# Minibinder design against thiamine biosynthesis protein ThiS

The target is thiamine biosynthesis protein ThiS.

Target sequence: MNLRVNGKDVELPGPISLLDYIARLGVDPLAVAVELNGEIVARESYTERTLNEGDRLEIVRMVGGGRR

Starting binder: SPSPEARRMVRQIARFLKRMRGGGPRTRARFIVEEEEEEPVTLEAEIPEGASPEDIQQVIAMLIMLKRMFPKELKELIRMLKRLLSQ

Folding the sequences together gives this model.
């Protein structure tokens, strides 16, 4: 399965939820935002969205700040 | 020089960051906007320690939009944003 993530081709074994993909990257899901195929995806929807063949994903993440 | 539309979006992002509320002192955060280059394009900003995930995601969503709409101007727009935040 091939995705386009941040302008780069990414190959995965098969369909994966958006939340599981974010977890695989090792980033804090509370400190990211994701645009899937031109749509900003709310954090509450990460488990509901499945990444499929040909999907386009833009991810920006925050490090530091907002934590104790 | 960035377009009027791009400058307007940068000012909106700056205003949102300056008005962001939460408990605790402001702490330094780093937003990684572009990772494809030898040097990543990052924005450093002070946000409240208790800033909500919703506000954090809103800022990031605005940065994604800036990157998508004005990819060739991104570095200049981030520099402008940094200047506005330092005022």
């Amino acid at each position: 399965m091939n995705l386009r993530v941040n302008g780069k081709d990414v190959e995965l074994p098969g369909p994966i939820s958006l939340l599981d993909y974010i977890a695989r990257l090792g980033v804090d899901p509370l400190a990211v935002a994701v645009e899937l195929n031109g749509e900003i995806v709310a954090r509450e929807s990460y488990t509901e969205r499945t990444l499929n063949e040909g999907d386009r994903l833009e991810i920006v993440r925050m490090v530091g700040g907002g934590r104790r | 020089s960035p377009s009027p539309e791009a400058r307007r979006m940068v000012r909106q992002i700056a205003r949102f960051l300056k008005r962001m509320r939460g408990g605790g002192p402001r702490t330094r955060a780093r937003f990684i906007v572009e990772e494809e280059e030898e040097e990543p394009v990052t924005l450093e900003a002070e946000i409240p320690e208790g800033a909500s995930p919703e506000d954090i995601q809103q800022v990031i969503a605005m940065l994604i939009m800036l990157k998508r709409m004005f990819p060739k101007e991104l570095k200049e727009l981030i520099r402008m944003l940094k200047r506005l935040l330092s005022q």

All structures and binding effects here are computed predictions, with no experimental measurement behind them.

## Trial 1: R30→K and I60→H

Binder replacements R30→K and I60→H score far below the starting design, which remains the template, the best design so far. R30, in strand 1, pairs its backbone with target V63, while I60, in helix 2, rests against target V32, A33 and V60. The variant has no reliable pose. A polar ring may suit that hydrophobic patch poorly, though the two effects cannot be separated.

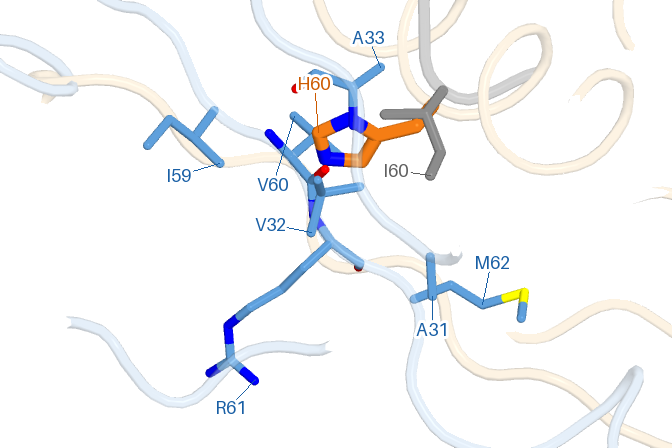
I60→H laid onto the earlier pose near target V32, A33 and V60, with the old side chain gray, the new one orange and target residues blue. These views use one predicted model apiece and draw its polar contacts as dashes; the text follows the consensus of the predictions, so the two can differ.

## Trial 2: A29→I and E35→Q

With A29→I and E35→Q, the score is essentially unchanged, and the template stays. Strand residue 29 meets target M62 at either size. Loop residue 35 gives up its salt bridge to target R61 and only grazes target N6 and K8. Binder V33, E34 and E36 pick up target V60, N6 and R4, respectively, perhaps offsetting contacts lost by binder I47, Q57 and I64.

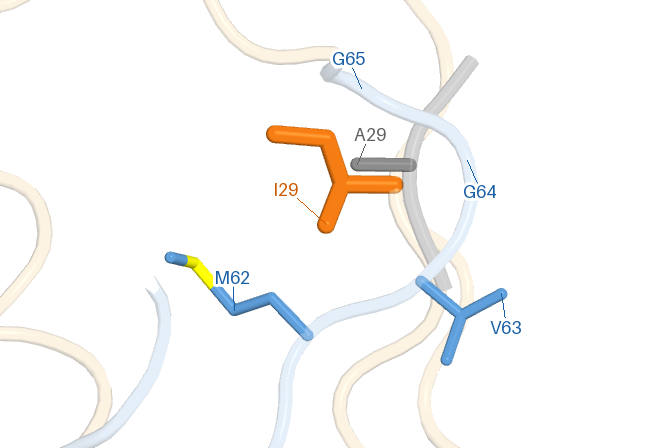
A29→I beside target M62, V63, G64 and G65.

## Trial 3: E49→Y and I60→K

E49→Y with I60→K brings a large predicted loss and is dropped. Loop residue E49 lies against target R68 in the template, but the variant cannot be placed with confidence. Burying a lysine charge against target V32, A33 and V60 is a plausible cause.

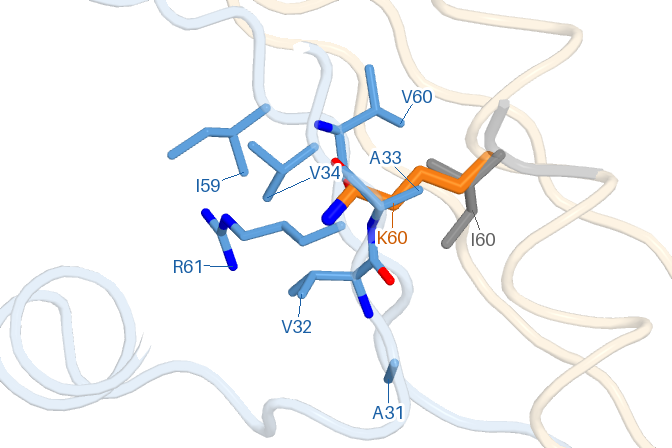
I60→K laid onto the earlier pose near target V32, A33 and V60.

## Trial 4: R30→P and E35→A

The variant carrying R30→P and E35→A is inferior by the score and is set aside. Its pose is uncertain. Proline lacks a backbone NH and probably disturbs strand pairing with target V63, while alanine cannot form the salt bridge to target R61.

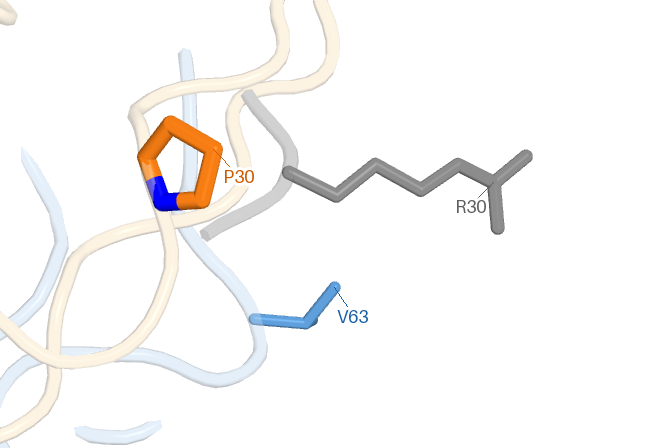
R30→P laid onto the earlier pose beside target V63.

## Trial 5: E35→Q and Q57→W

E35→Q and Q57→W give a large predicted gain, and both enter the template. In helix 2, Q57 hydrogen-bonds to the backbone of target V32. W57 instead covers target A33, I40 and A42 and bonds to the backbone of target V41, a good match for a broad ring bearing an NH. Q35 again loses target R61, while binder V33, E34 and E36 gain the same partners as in trial 2. Since that trial was neutral, tryptophan is the likelier source of the gain.

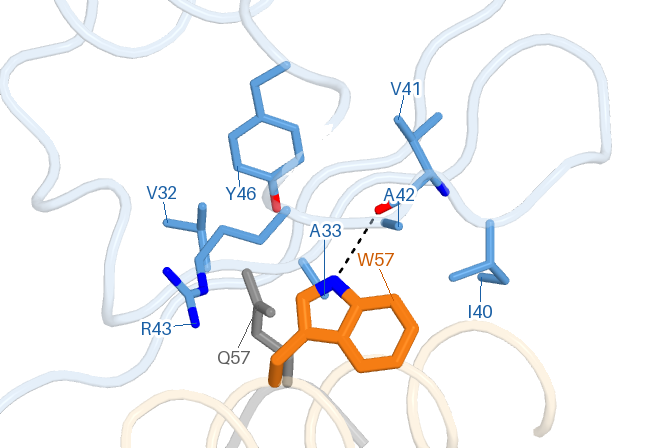
Q57→W among target V32, A33, I40, V41 and A42.

## Trial 6: I47→M and G50→I

Replacing I47→M and G50→I yields a predicted loss, so neither is kept. I47, in strand 2, sits against target M62 and G65, whereas methionine only brushes M62. In the loop, G50 skims target G66, and isoleucine finds no lasting partner. Looser packing around M62 may be the cost.

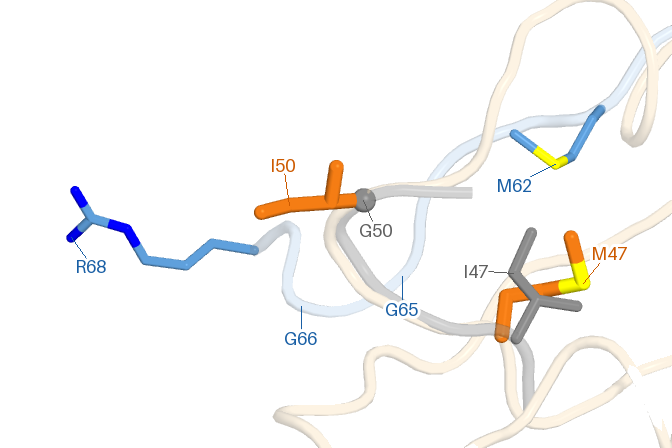
I47→M and G50→I near target M62, G65 and G66.

## Trial 7: I64→D and K67→R

I64→D with K67→R is expected to be a much weaker binder and is discarded. In helix 2, I64 nestles among target A33, V34, E35, I40 and V60, and K67 forms a salt bridge with target E58. No dependable pose emerges. Arginine keeps the positive charge, so suspicion falls on aspartate, which brings a negative charge to a largely nonpolar site beside target E35.

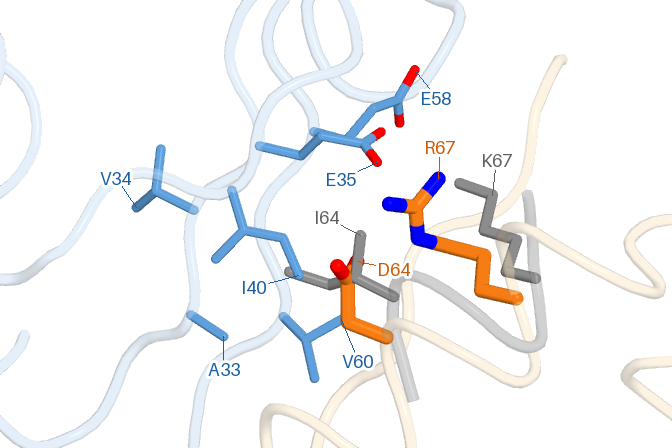
I64→D and K67→R near target A33, E35, I40, E58 and V60.

## Trial 8: A61→W and I64→Q

A61→W and I64→Q score far below the template, which stands. Both template residues contact target I40 from helix 2, and the variant's placement is unresolved. Tryptophan may crowd a space that fits alanine, and glutamine may be too polar for the site of I64.

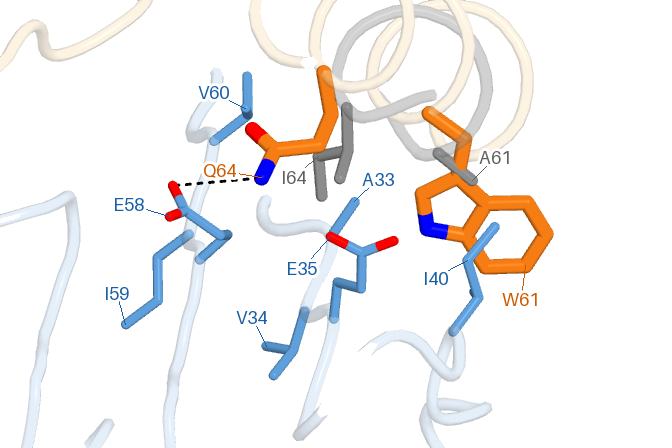
A61→W and I64→Q near target A33, I40 and V60.

## Trial 9: R30→I and E36→T

A large predicted loss follows R30→I and E36→T, and neither carries forward. I30 preserves the backbone bond to target V63 and adds packing there. Loop residue E36 has a salt bridge to target R4 and touches target G7, while T36 merely grazes target K8. Binder V33 and E34 also lose target V60 and N6, suggesting that this stretch needs its anchor.

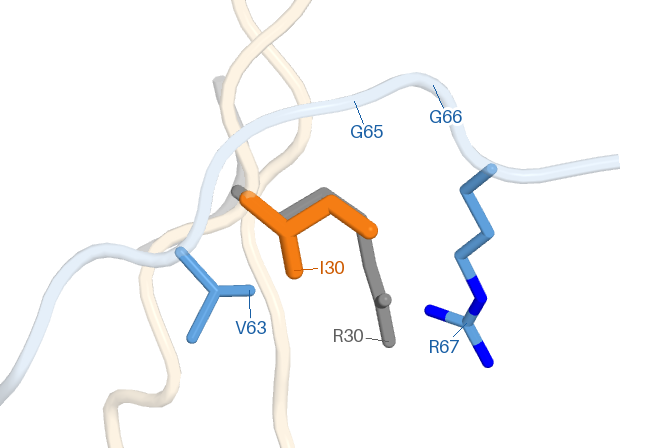
R30→I beside target V63, G65, G66 and R67.

## Trial 10: E49→Y and W57→Y

By the score, E49→Y with W57→Y is inferior, leaving the template intact. Where E49 hardly reaches the target's tail, Y49 lies against target G66 and R67 and forms a backbone bond with R67. Y57 keeps target A33 and the bond to V41, but trades target I40 and A42 for R43. The smaller ring's reduced hydrophobic coverage may outweigh the new tail contacts.

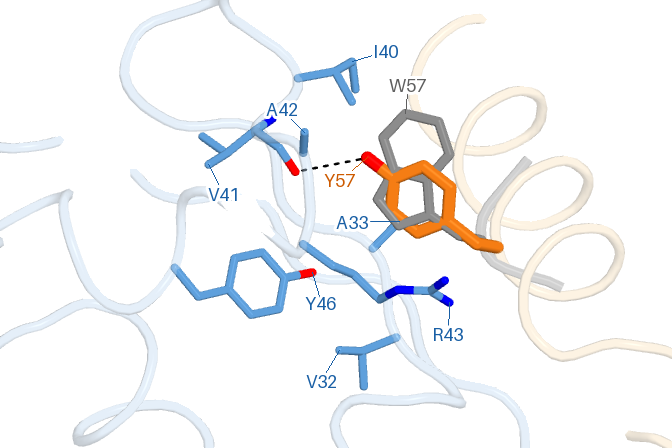
W57→Y among target A33, I40, V41, A42 and R43.

## Trial 11: E49→L and A61→P

E49→L and A61→P produce a large predicted loss and are not retained. The variant has no trustworthy pose. E49 makes little contact to begin with, so the likelier problem is proline distorting helix 2 where A61 meets target I40.

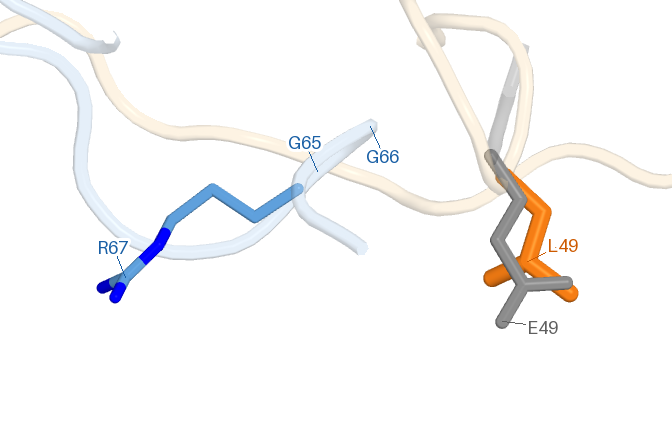
E49→L laid onto the earlier pose near target G65, G66 and R67.

## Trial 12: Q35→E and G50→N

The pair Q35→E and G50→N scores below the template and is dropped. E35 recovers its salt bridge to target R61, but binder V33, E34 and E36 lose target V60, N6 and R4. N50 makes no steady contact. The bridge appears to compete with the loop's other arrangement.

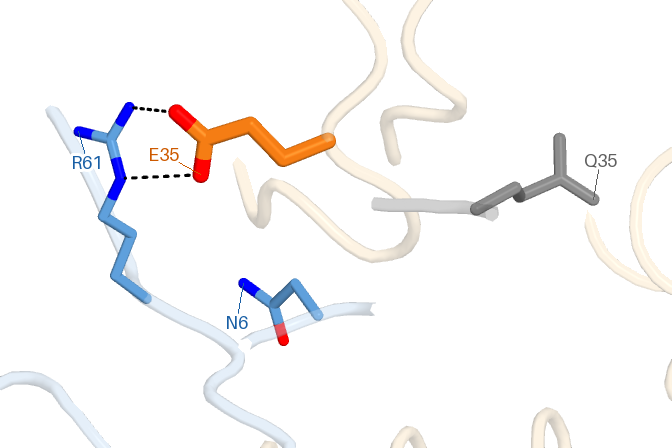
Q35→E near target N6 and R61, with the old binder laid onto the new pose.

## Trial 13: T27→R and F31→T

With T27→R and F31→T, a much weaker binder is expected, and the template holds. In strand 1, T27 lightly touches target G65 and G66, and F31 leans against target M62. The variant cannot be positioned reliably. Losing the aromatic ring could weaken both that contact and the binder's own core.

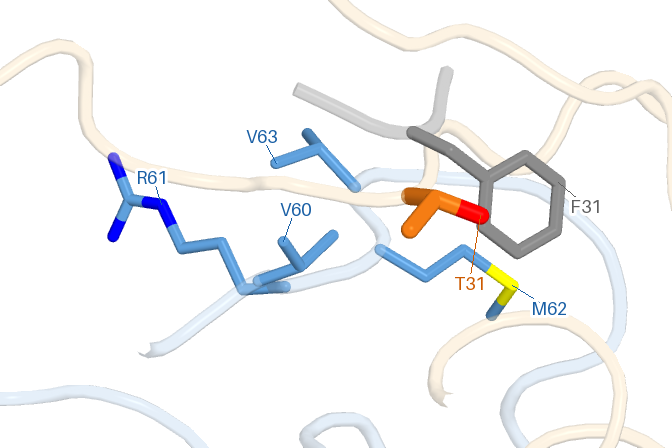
F31→T laid onto the earlier pose near target V60, R61, M62 and V63.

## Trial 14: G50→N and I60→L

G50→N with I60→L is far superior by the score and becomes the template. N50 again has no stable partner. L60 keeps isoleucine's contacts with target V32, A33, V60 and R61 and adds target A31. Binder I32 and L63 gain target R61 and V60, respectively, although W57 loses its bond to target V41. Leucine, which suits helices better than isoleucine, is the more probable contributor.

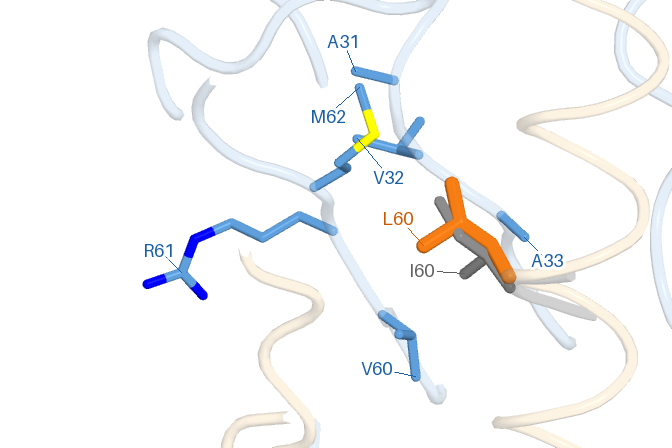
I60→L among target A31, V32, A33, V60 and R61.

## Trial 15: R30→E and L60→A

R30→E and L60→A bring a predicted gain, and both join the template. E30 retains the backbone bond to target V63 and adds packing against it. A60 touches only target A33 and V60, yet binder I56 reaches target A31, I64 reaches target E58, and W57 regains its bond to target V41. A smaller side chain may let the helix settle closer. Glutamate may also suit the nearby arginine-rich target tail.

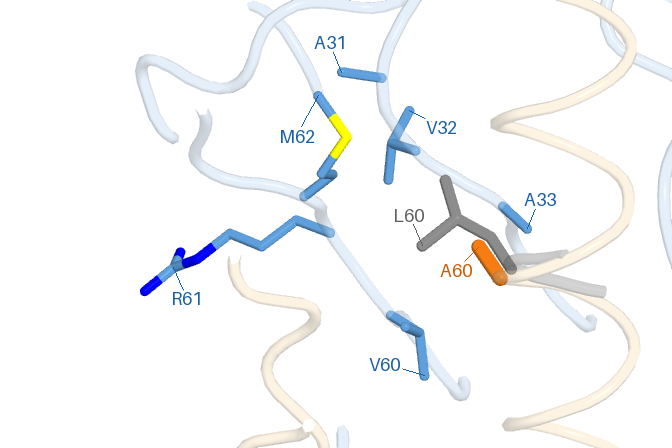
L60→A among target A31, V32, A33, V60 and R61.

## Trial 16: E30→T and A60→V

The variant with E30→T and A60→V scores far below the template and is set aside. T30 keeps the same contacts with target V63. Valine at 60 adds target V32, but binder W57 loses both its bond to target V41 and its contact with target R43. Branching close to the backbone may shift the helix, though the lost charge at 30 could also matter.

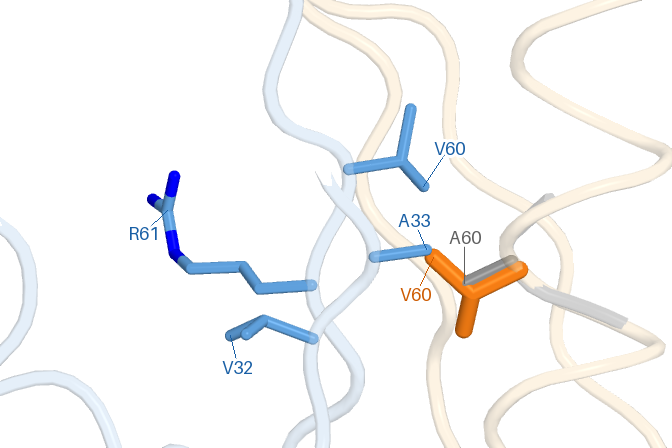
A60→V among target V32, A33, V60 and R61.

## Final design

The best design comes from trial 15 and carries R30→E, E35→Q, G50→N, Q57→W and I60→A. It scores far above the start, with a confidently predicted interface.

Final binder: SPSPEARRMVRQIARFLKRMRGGGPRTRAEFIVEQEEEEPVTLEAEIPENASPEDIWQVAAMLIMLKRMFPKELKELIRMLKRLLSQ

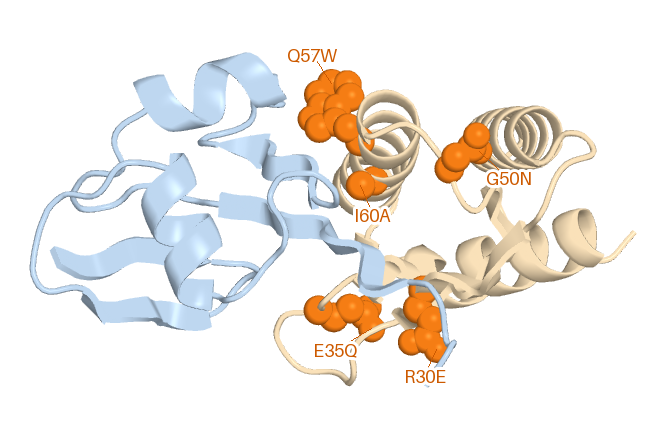
The final complex, with the target pale blue, the binder pale orange and side chains that differ from the start as orange spheres.

## What the predictions favor against ThiS

The predictions favor a strand that pairs binder residues 28, 30 and 32 with the backbones of target G65, V63 and R61. Nonpolar binder residues A29, F31, I47 and I56 surround target M62, and the best design has glutamate at 30. In the following loop, neutral Q35 accompanies salt bridges from binder E34 and E36 to target R61 and R4.

On helix 2, the models prefer tryptophan at 57 over target A33, I40 and A42, alanine or leucine at 60, a small residue at 61 and hydrophobic I64. Binder K67 and R68 complement target E58 and E35.

Losing variants suggest avoiding polar or charged side chains at binder 60 and 64, valine at 60, proline in the strand or helix, bulk at 61, and removal of F31 or E36. Every trial pairs two replacements, so these individual preferences remain inferences.